Designing a minibinder against IscR

The target was the iron-sulfur cluster regulator IscR from Gammaproteobacteria.

Target sequence: MKLSSRSDYATKAMLELSTTPDKPVNLAYLAQVEDISISYLEQIFSLLRKHNLVKSVRGPGGGYILSKPMSEITISDIVKAIDMDRKSKKIAQSEQHSDPSHQPASQQMWEQLSCMVYDYLSTISLEDIHNARNLQLEHEQASSGTQAA

Starting binder sequence: SPDGLTEEQLKEIDQIIKELEEFYDFLLGRVKIGVLSIEVALQFAKKAIELINEALPHLKSKYFDRMLDKKLKEFEKKLEEHKKEEEKKNKKNN

In silico complex, binder last:
């Protein structure tokens, strides 16, 4: 199992969009934040748009926003859009025709573990990550001793 | 040979340790992009060791246990280094 750098950058970009879901974010800003070329980020967003995860907003102050609520976008949706598009899915289907009954016990164990991780990621939405950040901020504010005053 | 392990068993252990390191690198990548918490990554790291011991009882030895523990401790150190880097990054951005 291999995490591509495109999948990492795509996830970071989607997390950034989720902080201001009603405000478009331009690619030049994201490219600067993630320290990558605008051209590379355009390739990433082309895939995200193709899989209906973002939509473009034209005009001054334009850019990209989430195409649907952040509660409906899982981390696995993003990974699939980047790493498992139709071309990658076709290659993966060919490899899935291997006979798993002839795999060594270690390979079966690694596949089990990999499935557990991806199943976990399929339960995590952008909203879950956003809410975890908000809970952390509330805890830090509460633990600063303001209540003791 | 340590603990009476055959050369074939030692080669098998080396391969498992290499694969475990690759899995730990995968988990670290997910932590660095903010998808996994350090706590959840540690849970999966420990689960990997449980599954290794369940799947490969013929490799059970003090030697294998030490090698697995060494990799887990190296992974924990990398997670701590990441935690410190994020704390520095957050202070600089605030």
């Amino acid at each position: 199992m291999k995490l591509s750098s495109r999948s990492d950058y795509a996830t970071k970009a989607m997390l950034e969009l989720s902080t201001t879901p009603d405000k478009p974010v331009n690619l030049a800003y994201l490219a600067q934040v993630e320290d990558i070329s605008i051209s590379y980020l355009e390739q990433i967003f082309s895939l995200l748009r193709k899989h209906n995860l973002v939509k473009s907003v034209r005009g001054p102050g334009g850019g990209y926003i989430l195409s649907k609520p952040m509660s409906e976008i899982t981390i696995s949706d993003i990974v699939k859009a980047i790493d498992m598009d139709r071309k990658s899915k076709k290659i993966a289907q060919s490899e899935q025709h291997s006979d798993p009954s002839h795999q060594p016990a270690s390979q079966q164990m690694w596949e089990q573990l990999s499935c557990m991780v991806y199943d976990y990621l399929s339960t995590i939405s952008l909203e879950d990550i956003h809410n975890a950040r908000n809970l952390q901020l509330e805890h830090e504010q509460a633990s600063s001793g303001t209540q003791a005053a | 040979s340590p603990d009476g392990l055959t050369e074939e068993q030692l080669k098998e252990i080396d391969q498992i340790i290499k694969e475990l390191e690759e899995f730990y690198d995968f988990l670290l990548g997910r932590v660095k992009i903010g998808v996994l918490s350090i706590e959840v990554a540690l849970q999966f790291a420990k689960k990997a060791i449980e599954l290794i011991n369940e799947a490969l009882p013929h490799l059970k030895s003090k030697y294998f246990d030490r090698m697995l523990d060494k990799k887990l401790k190296e992974f924990e150190k990398k997670l701590e280094e990441h935690k410190k880097e994020e704390e520095k990054k957050n202070k600089k951005n605030n």

All structures and outcomes described here were predicted by computation, and none was measured in an experiment.

The first variant, Ala48Phe, was predicted to leave binding about the same. In the binder's second helix, Ala48 had only grazed target Trp110 and Leu113. The phenylalanine rested against both and reached target Met109, but binder Leu20 lost its contact with Trp110, which may have offset the gain. The starting design remained the baseline.

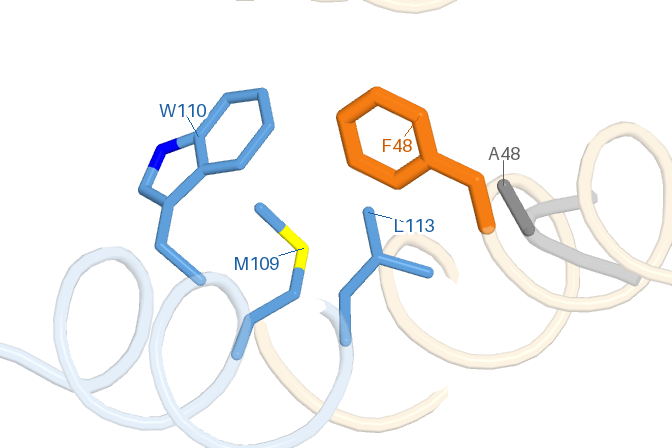
Ala48Phe is shown with the old side chain in gray, the new one in orange, and target Met109, Trp110 and Leu113 in blue. Here and below, any dashes link polar atoms that lie close in one sampled model; only those that persist from model to model count as bonds in the text.

Val35Thr, in the loop between the binder's first two helices, was computed to be roughly neutral. Valine had contacted target Ile75 and Leu121, while the similarly shaped but more polar threonine kept Ile75 and exchanged Leu121 for Ile129. Binder Phe23 also picked up target Leu3. The mutation was not kept.

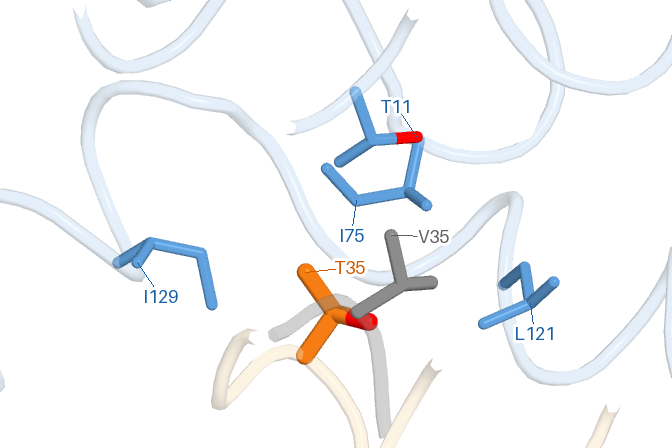
Val35Thr is shown with target Thr11, Ile75, Leu121 and Ile129.

Leu56Gly made little difference to predicted binding. Removing this side chain from the loop after the second helix ended its contact with target Ser106, which suggested that the contact had contributed little. The baseline stayed as it was.

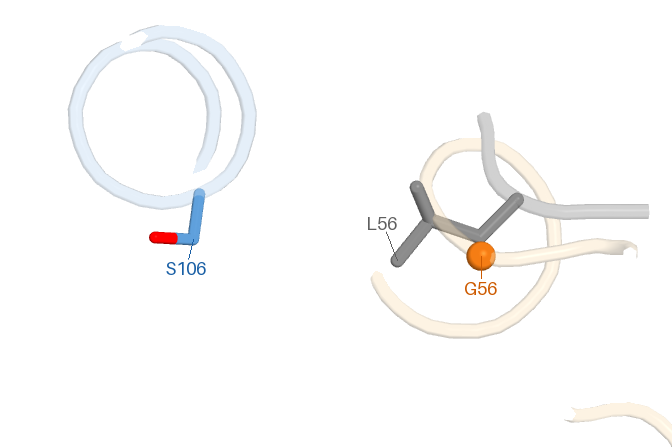
Leu56Gly is shown beside target Ser106.

The next variant combined Glu19Phe, Phe23Trp, Ile33Leu and Leu36Phe, and was predicted to strengthen binding. On the first helix, Phe19 gave up the glutamate's hydrogen bond to target Trp110 but spread across Ser106, Met109, Trp110 and Leu113, a largely hydrophobic patch suited to an aromatic ring. Trp23 retained target Trp110, Leu113 and Val117, and Leu33 kept target Asp8 and Lys12 while losing Thr11. In the loop, Phe36 added target Val117 to an existing contact with Tyr120.

The binder shifted, and its Leu20, Ala55 and Leu56 left target Trp110, Met109 and Ser106, respectively. Broader nonpolar coverage may have explained the gain, though no single mutation could be credited. All four entered the new baseline.

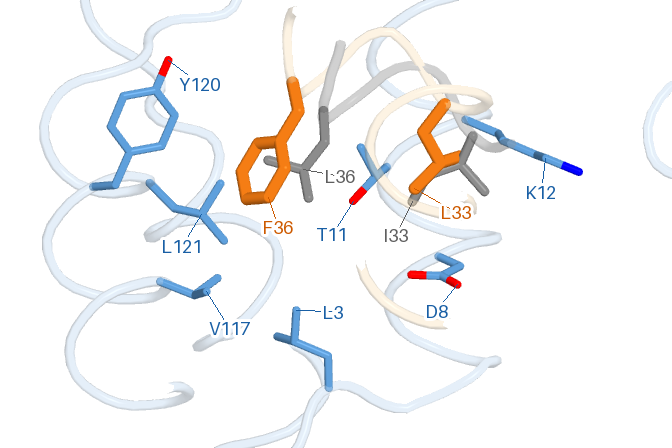
Ile33Leu and Leu36Phe are shown with target residues including Asp8, Thr11, Lys12, Val117 and Tyr120.

Together, Phe26Leu, Leu33Met, Leu51Tyr and Leu56Ile were computed to be strongly unfavorable. On the first helix, position 26 lost target Val117 and position 33 lost target Lys12, while nearby binder Val35 came away from target Ile75. Tyr51 added target Met116, and Ile56 moved from target Ala105 to Met109. The losses apparently outweighed these and other new contacts, although the cause could not be assigned to one mutation. The set was dropped.

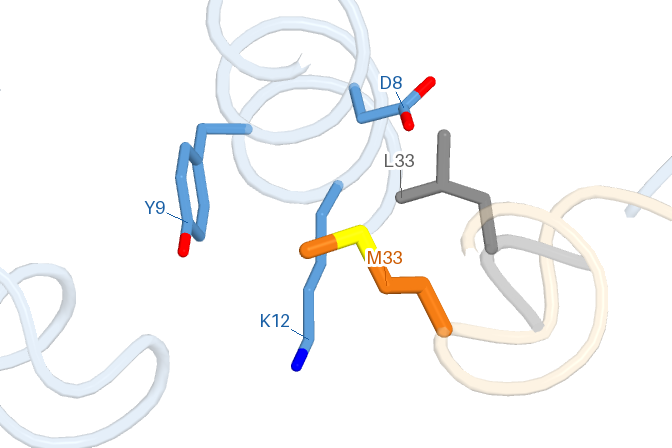
Leu33Met is shown with target Asp8, Tyr9 and Lys12.

Ile52Trp, on the second helix, was predicted to weaken binding. The much larger side chain reached only target Met109, as isoleucine had, and binder Phe19 lost its own contact with that methionine. The indole may have crowded a site that the two binder residues shared. Isoleucine was retained.

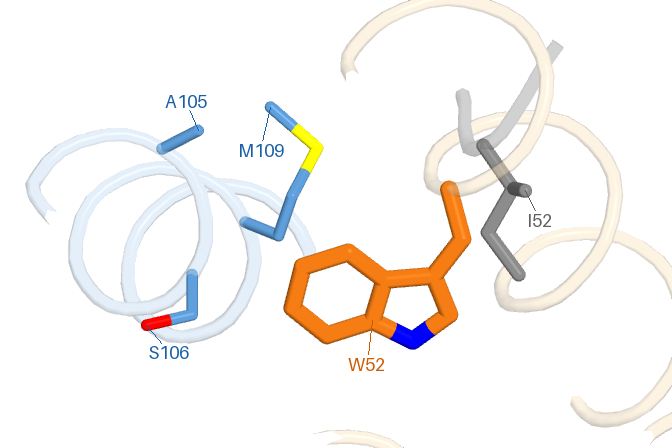
Ile52Trp is shown with target Ala105, Ser106 and Met109.

A large loss of binding was predicted for Val40Met. Both side chains lay against target Tyr120 from the early part of the second helix, so the contacts did not explain the result. Compact valine possibly fitted the space better than long, flexible methionine, and it stayed in the baseline.

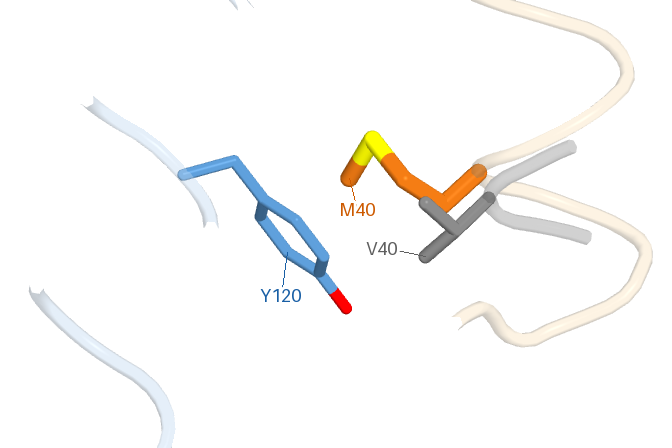
Val40Met is shown beside target Tyr120.

Glu22Lys was computed to be highly unfavorable and was discarded. This first-helix position only brushed target Trp110 before and after, leaving no contact change to account for the outcome. The charge reversal was a plausible cause, since electrostatic effects can act without direct contact.

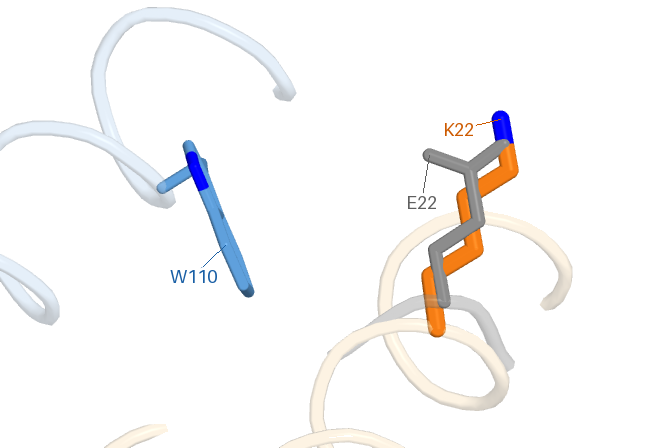
Glu22Lys is shown beside target Trp110.

With Leu56Val, predicted binding weakened. Leucine had rested on target Ala105, which valine scarcely reached, although binder Ala55 regained target Met109. Because glycine had been tolerated here in the starting design, shorter reach alone was a doubtful explanation, and valine's branching near the backbone may instead have suited the loop poorly. Leucine was kept.

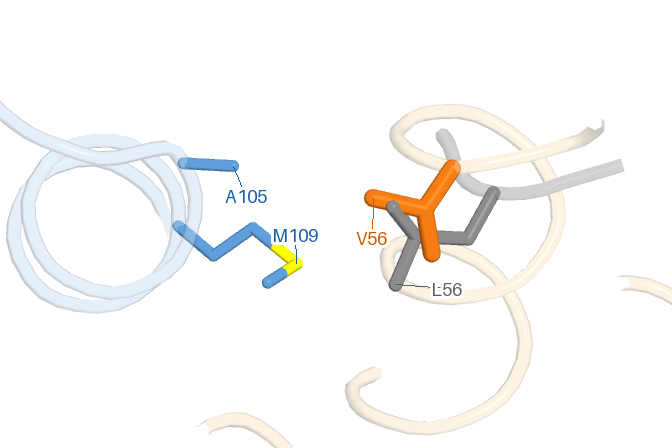
Leu56Val is shown with target Ala105 and Met109.

Trp23Leu was predicted to weaken binding greatly. Tryptophan had spanned target Trp110, Leu113 and Val117, whereas leucine held only Leu113. The binder moved, and its Phe19 lost target Ser106 and Met109. New contacts, including a hydrogen bond from binder Arg30 to target Ser7, evidently did not compensate. This hydrophobic patch seemed to need a broad aromatic side chain, and the baseline was unchanged.

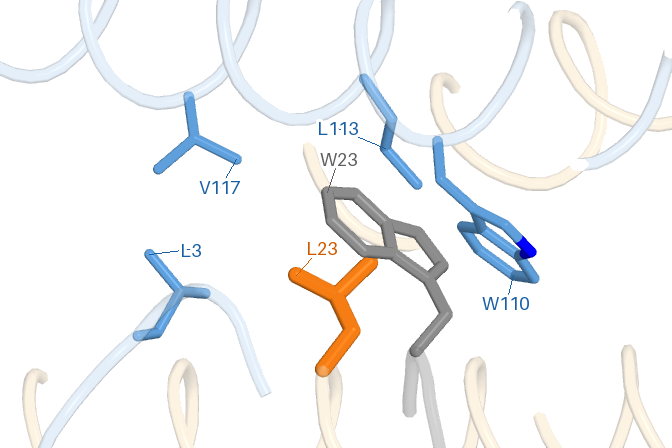
Trp23Leu is shown with target Leu3, Trp110, Leu113 and Val117.

A variant carrying Phe19Thr, Trp23Val, Phe36Val and Ala48Trp was computed to be very unfavorable. Thr19 and Val23 each retained only target Trp110, and Val36 lost target Val117 and merely skimmed Tyr120. Trp48 reached Val117 as the binder repositioned, but that new ring probably could not replace the aromatic surface removed elsewhere. None of these mutations was carried forward.

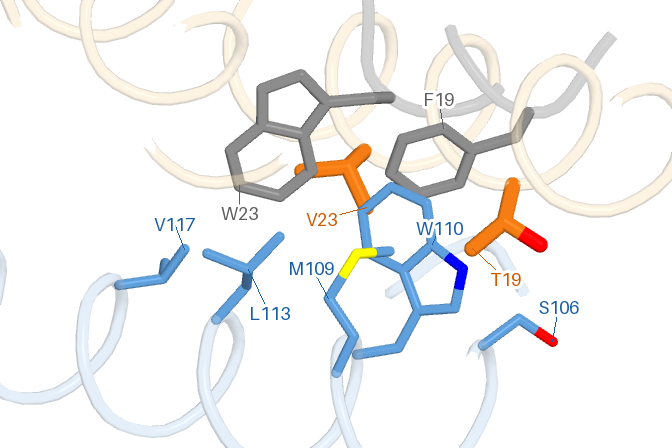
Phe19Thr and Trp23Val are shown with target Ser106, Met109, Trp110, Leu113 and Val117.

Arg30Met, on the first helix, was predicted to strengthen binding. Arginine had touched target Leu3 and formed a salt bridge with Asp8, whereas methionine lay against Asp8 and Thr11. The binder settled differently, bringing its Leu20, Phe26 and Val35 onto target Trp110, Ser4 and Ile129, respectively. Meanwhile, binder Phe19 left target Ser106 and Met109, and Phe36 left target Val117.

A salt bridge does not always repay the cost of stripping water from its charges, so a neutral side chain may have fitted here more easily. This variant became the baseline.

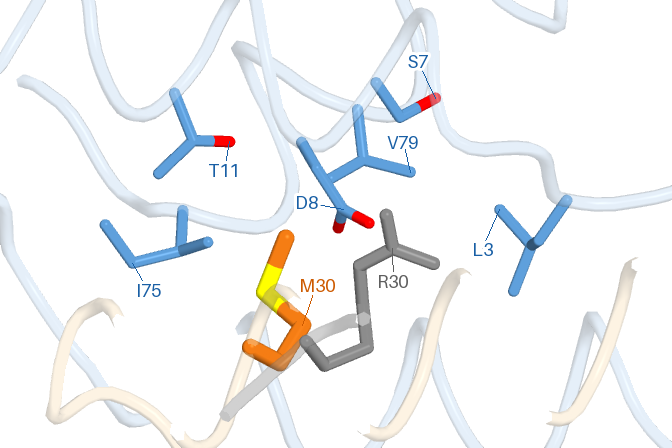
Arg30Met is shown with target Leu3, Ser7, Asp8, Thr11, Ile75 and Val79.

Phe36Leu, which restored the original loop residue, was computed to be about neutral. Leucine kept target Tyr120 but lost Leu121, while binder Phe26 gained target Val79. The ring at position 36 therefore seemed dispensable in this setting, though the baseline retained it.

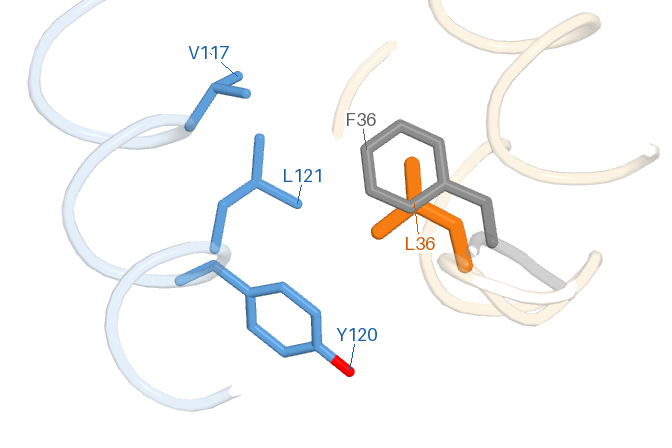
Phe36Leu is shown with target Val117, Tyr120 and Leu121.

Glu22Ala left predicted binding essentially unchanged. In this baseline the glutamate formed a salt bridge with target Lys2, and alanine gave that up for glancing contacts with Leu3 and Ser4. The bridge thus appeared to add little, and the earlier lysine result may have reflected the added positive charge more than the missing acid. Glutamate stayed.

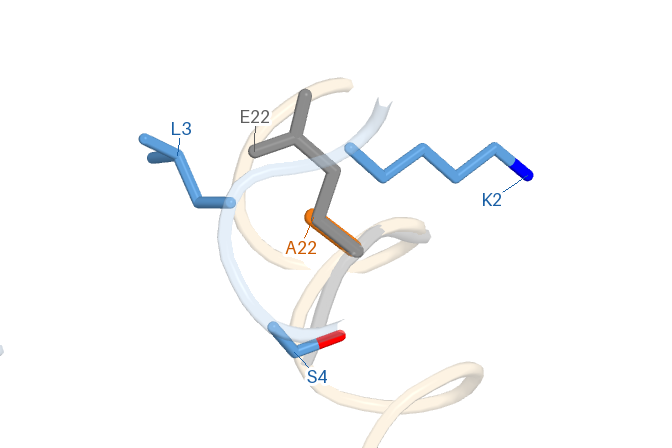
Glu22Ala is shown with target Lys2, Leu3 and Ser4.

The combination of Asp25Glu, Leu33Phe, Lys47Met and Leu51Phe was computed to be unfavorable. Position 25 remained at the fringe of target Asp8, and Phe33 met target Asp8, Thr11, Lys12 and Leu15, just as leucine had. On the second helix, Met47 added target Leu113 and Phe51 added target Met116, while binder Ala48 lost Leu113. The contacts, mostly preserved or extended, offered no clear explanation. The set was not adopted.

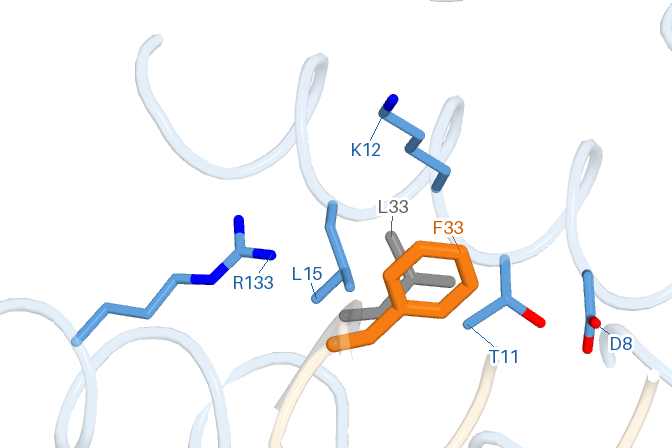
Leu33Phe is shown with target Asp8, Thr11, Lys12, Leu15 and Arg133.

Phe44Arg, Leu51Phe, Ala55Gly and Asn90Arg were together predicted to weaken binding sharply. On the second helix, Phe44 had covered target Met116, Val117 and Tyr120, but arginine kept only Tyr120. Phe51 exchanged target Met109 for Met116, and Gly55 also lost Met109. The binder shifted, pulling its Trp23 off target Trp110 and Leu113.

Arg90, on the third helix, did form a salt bridge with target Glu140. Placing a charge on a hydrophobic patch and a glycine in a helix may have cost much more, although these effects were not separated. The baseline stood.

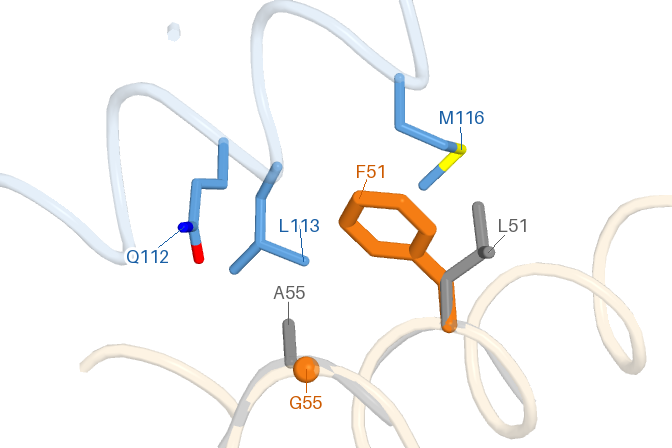
Leu51Phe and Ala55Gly are shown with target Gln112, Leu113 and Met116, with the old binder laid onto the new pose.

The variant with Ile16Val, Phe26Leu, Leu33His and Phe36Leu was computed to be markedly unfavorable. Position 16 stayed peripheral, but Leu26 lost target Ser7 and Val117, and the more polar His33 lost target Thr11 and Leu15 and hardly reached Asp8 and Lys12. With the binder displaced, its Leu36 only grazed target Leu121, and its Leu51 left target Met109. Since Phe36Leu alone had been tolerated, positions 26 and 33 were the likelier sources of the loss. These mutations were set aside.

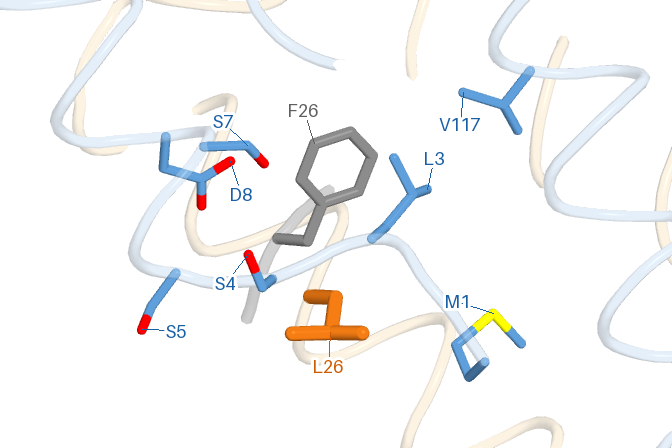
Phe26Leu is shown with target residues including Leu3, Ser4, Ser7 and Val117.

Trp23Phe, a return to the starting residue, was predicted to strengthen binding. Phenylalanine kept target Leu113 and Val117 and exchanged Trp110 for Leu3. Binder Phe19 and Glu22 gained target Met1, and Phe26 gained target Val79, while binder Leu20 lost Trp110. The smaller ring may have let the first helix sit closer to the target's N-terminus while preserving the aromatic surface that leucine had lacked. The mutation was kept.

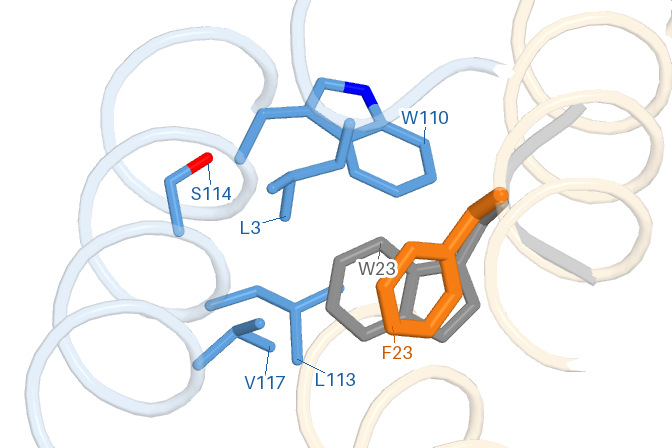
Trp23Phe is shown with target Leu3, Trp110, Leu113, Ser114 and Val117.

That variant was the best overall, differing from the start by Glu19Phe, Arg30Met, Ile33Leu and Leu36Phe. It was computed to be far more favorable than the starting design, and its interface was modelled with confidence.

Final binder sequence: SPDGLTEEQLKEIDQIIKFLEEFYDFLLGMVKLGVFSIEVALQFAKKAIELINEALPHLKSKYFDRMLDKKLKEFEKKLEEHKKEEEKKNKKNN

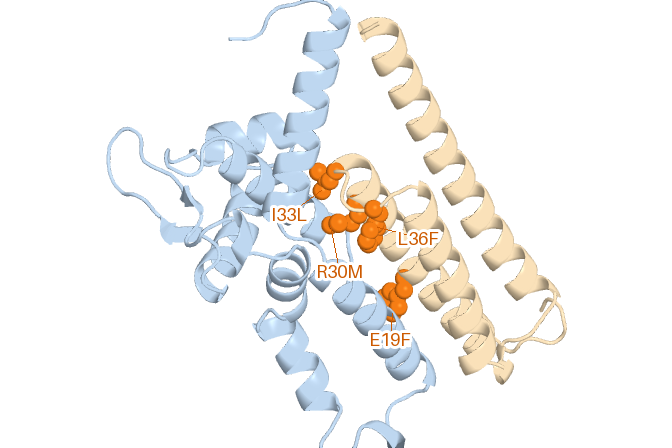
The whole final complex is shown with the target in pale blue, the binder in pale orange, and the side chains that differ from the start as orange spheres.

Overall, the predictions favored a mostly hydrophobic binder face built from two helices and their connecting loop. On the first helix, they favored aromatic rings, with Phe19 on target Met1 and Trp110, Phe23 on target Leu3, Leu113 and Val117, and Phe26 between the target's N-terminal residues, Val79 and Val117. The evidence was clearest at position 23, where phenylalanine was preferred to tryptophan and leucine fared much worse than tryptophan, whereas positions 19 and 26 changed only within groups. Uncharged, nonaromatic Met30 and Leu33 suited the surface around target Asp8 and Thr11.

In the loop, the predictions accepted valine or threonine at position 35 against target Ile75, and phenylalanine or leucine at position 36 against target Tyr120. On the second helix, they favored compact Val40 on Tyr120 and Ile52 on target Met109. Grouped mutations gave less direct support for keeping binder Phe44 across target Met116, Val117 and Tyr120, and binder Leu51 across target Met109, Gln112 and Leu113.

The predictions argued against replacing the binder's central aromatic rings with small or charged residues, and against lysine at position 22, methionine at 40, tryptophan at 52 and valine at 56. Salt bridges and extra bulk brought no dependable computed benefit, and the preference was for nonpolar side chains sized to the surface they faced.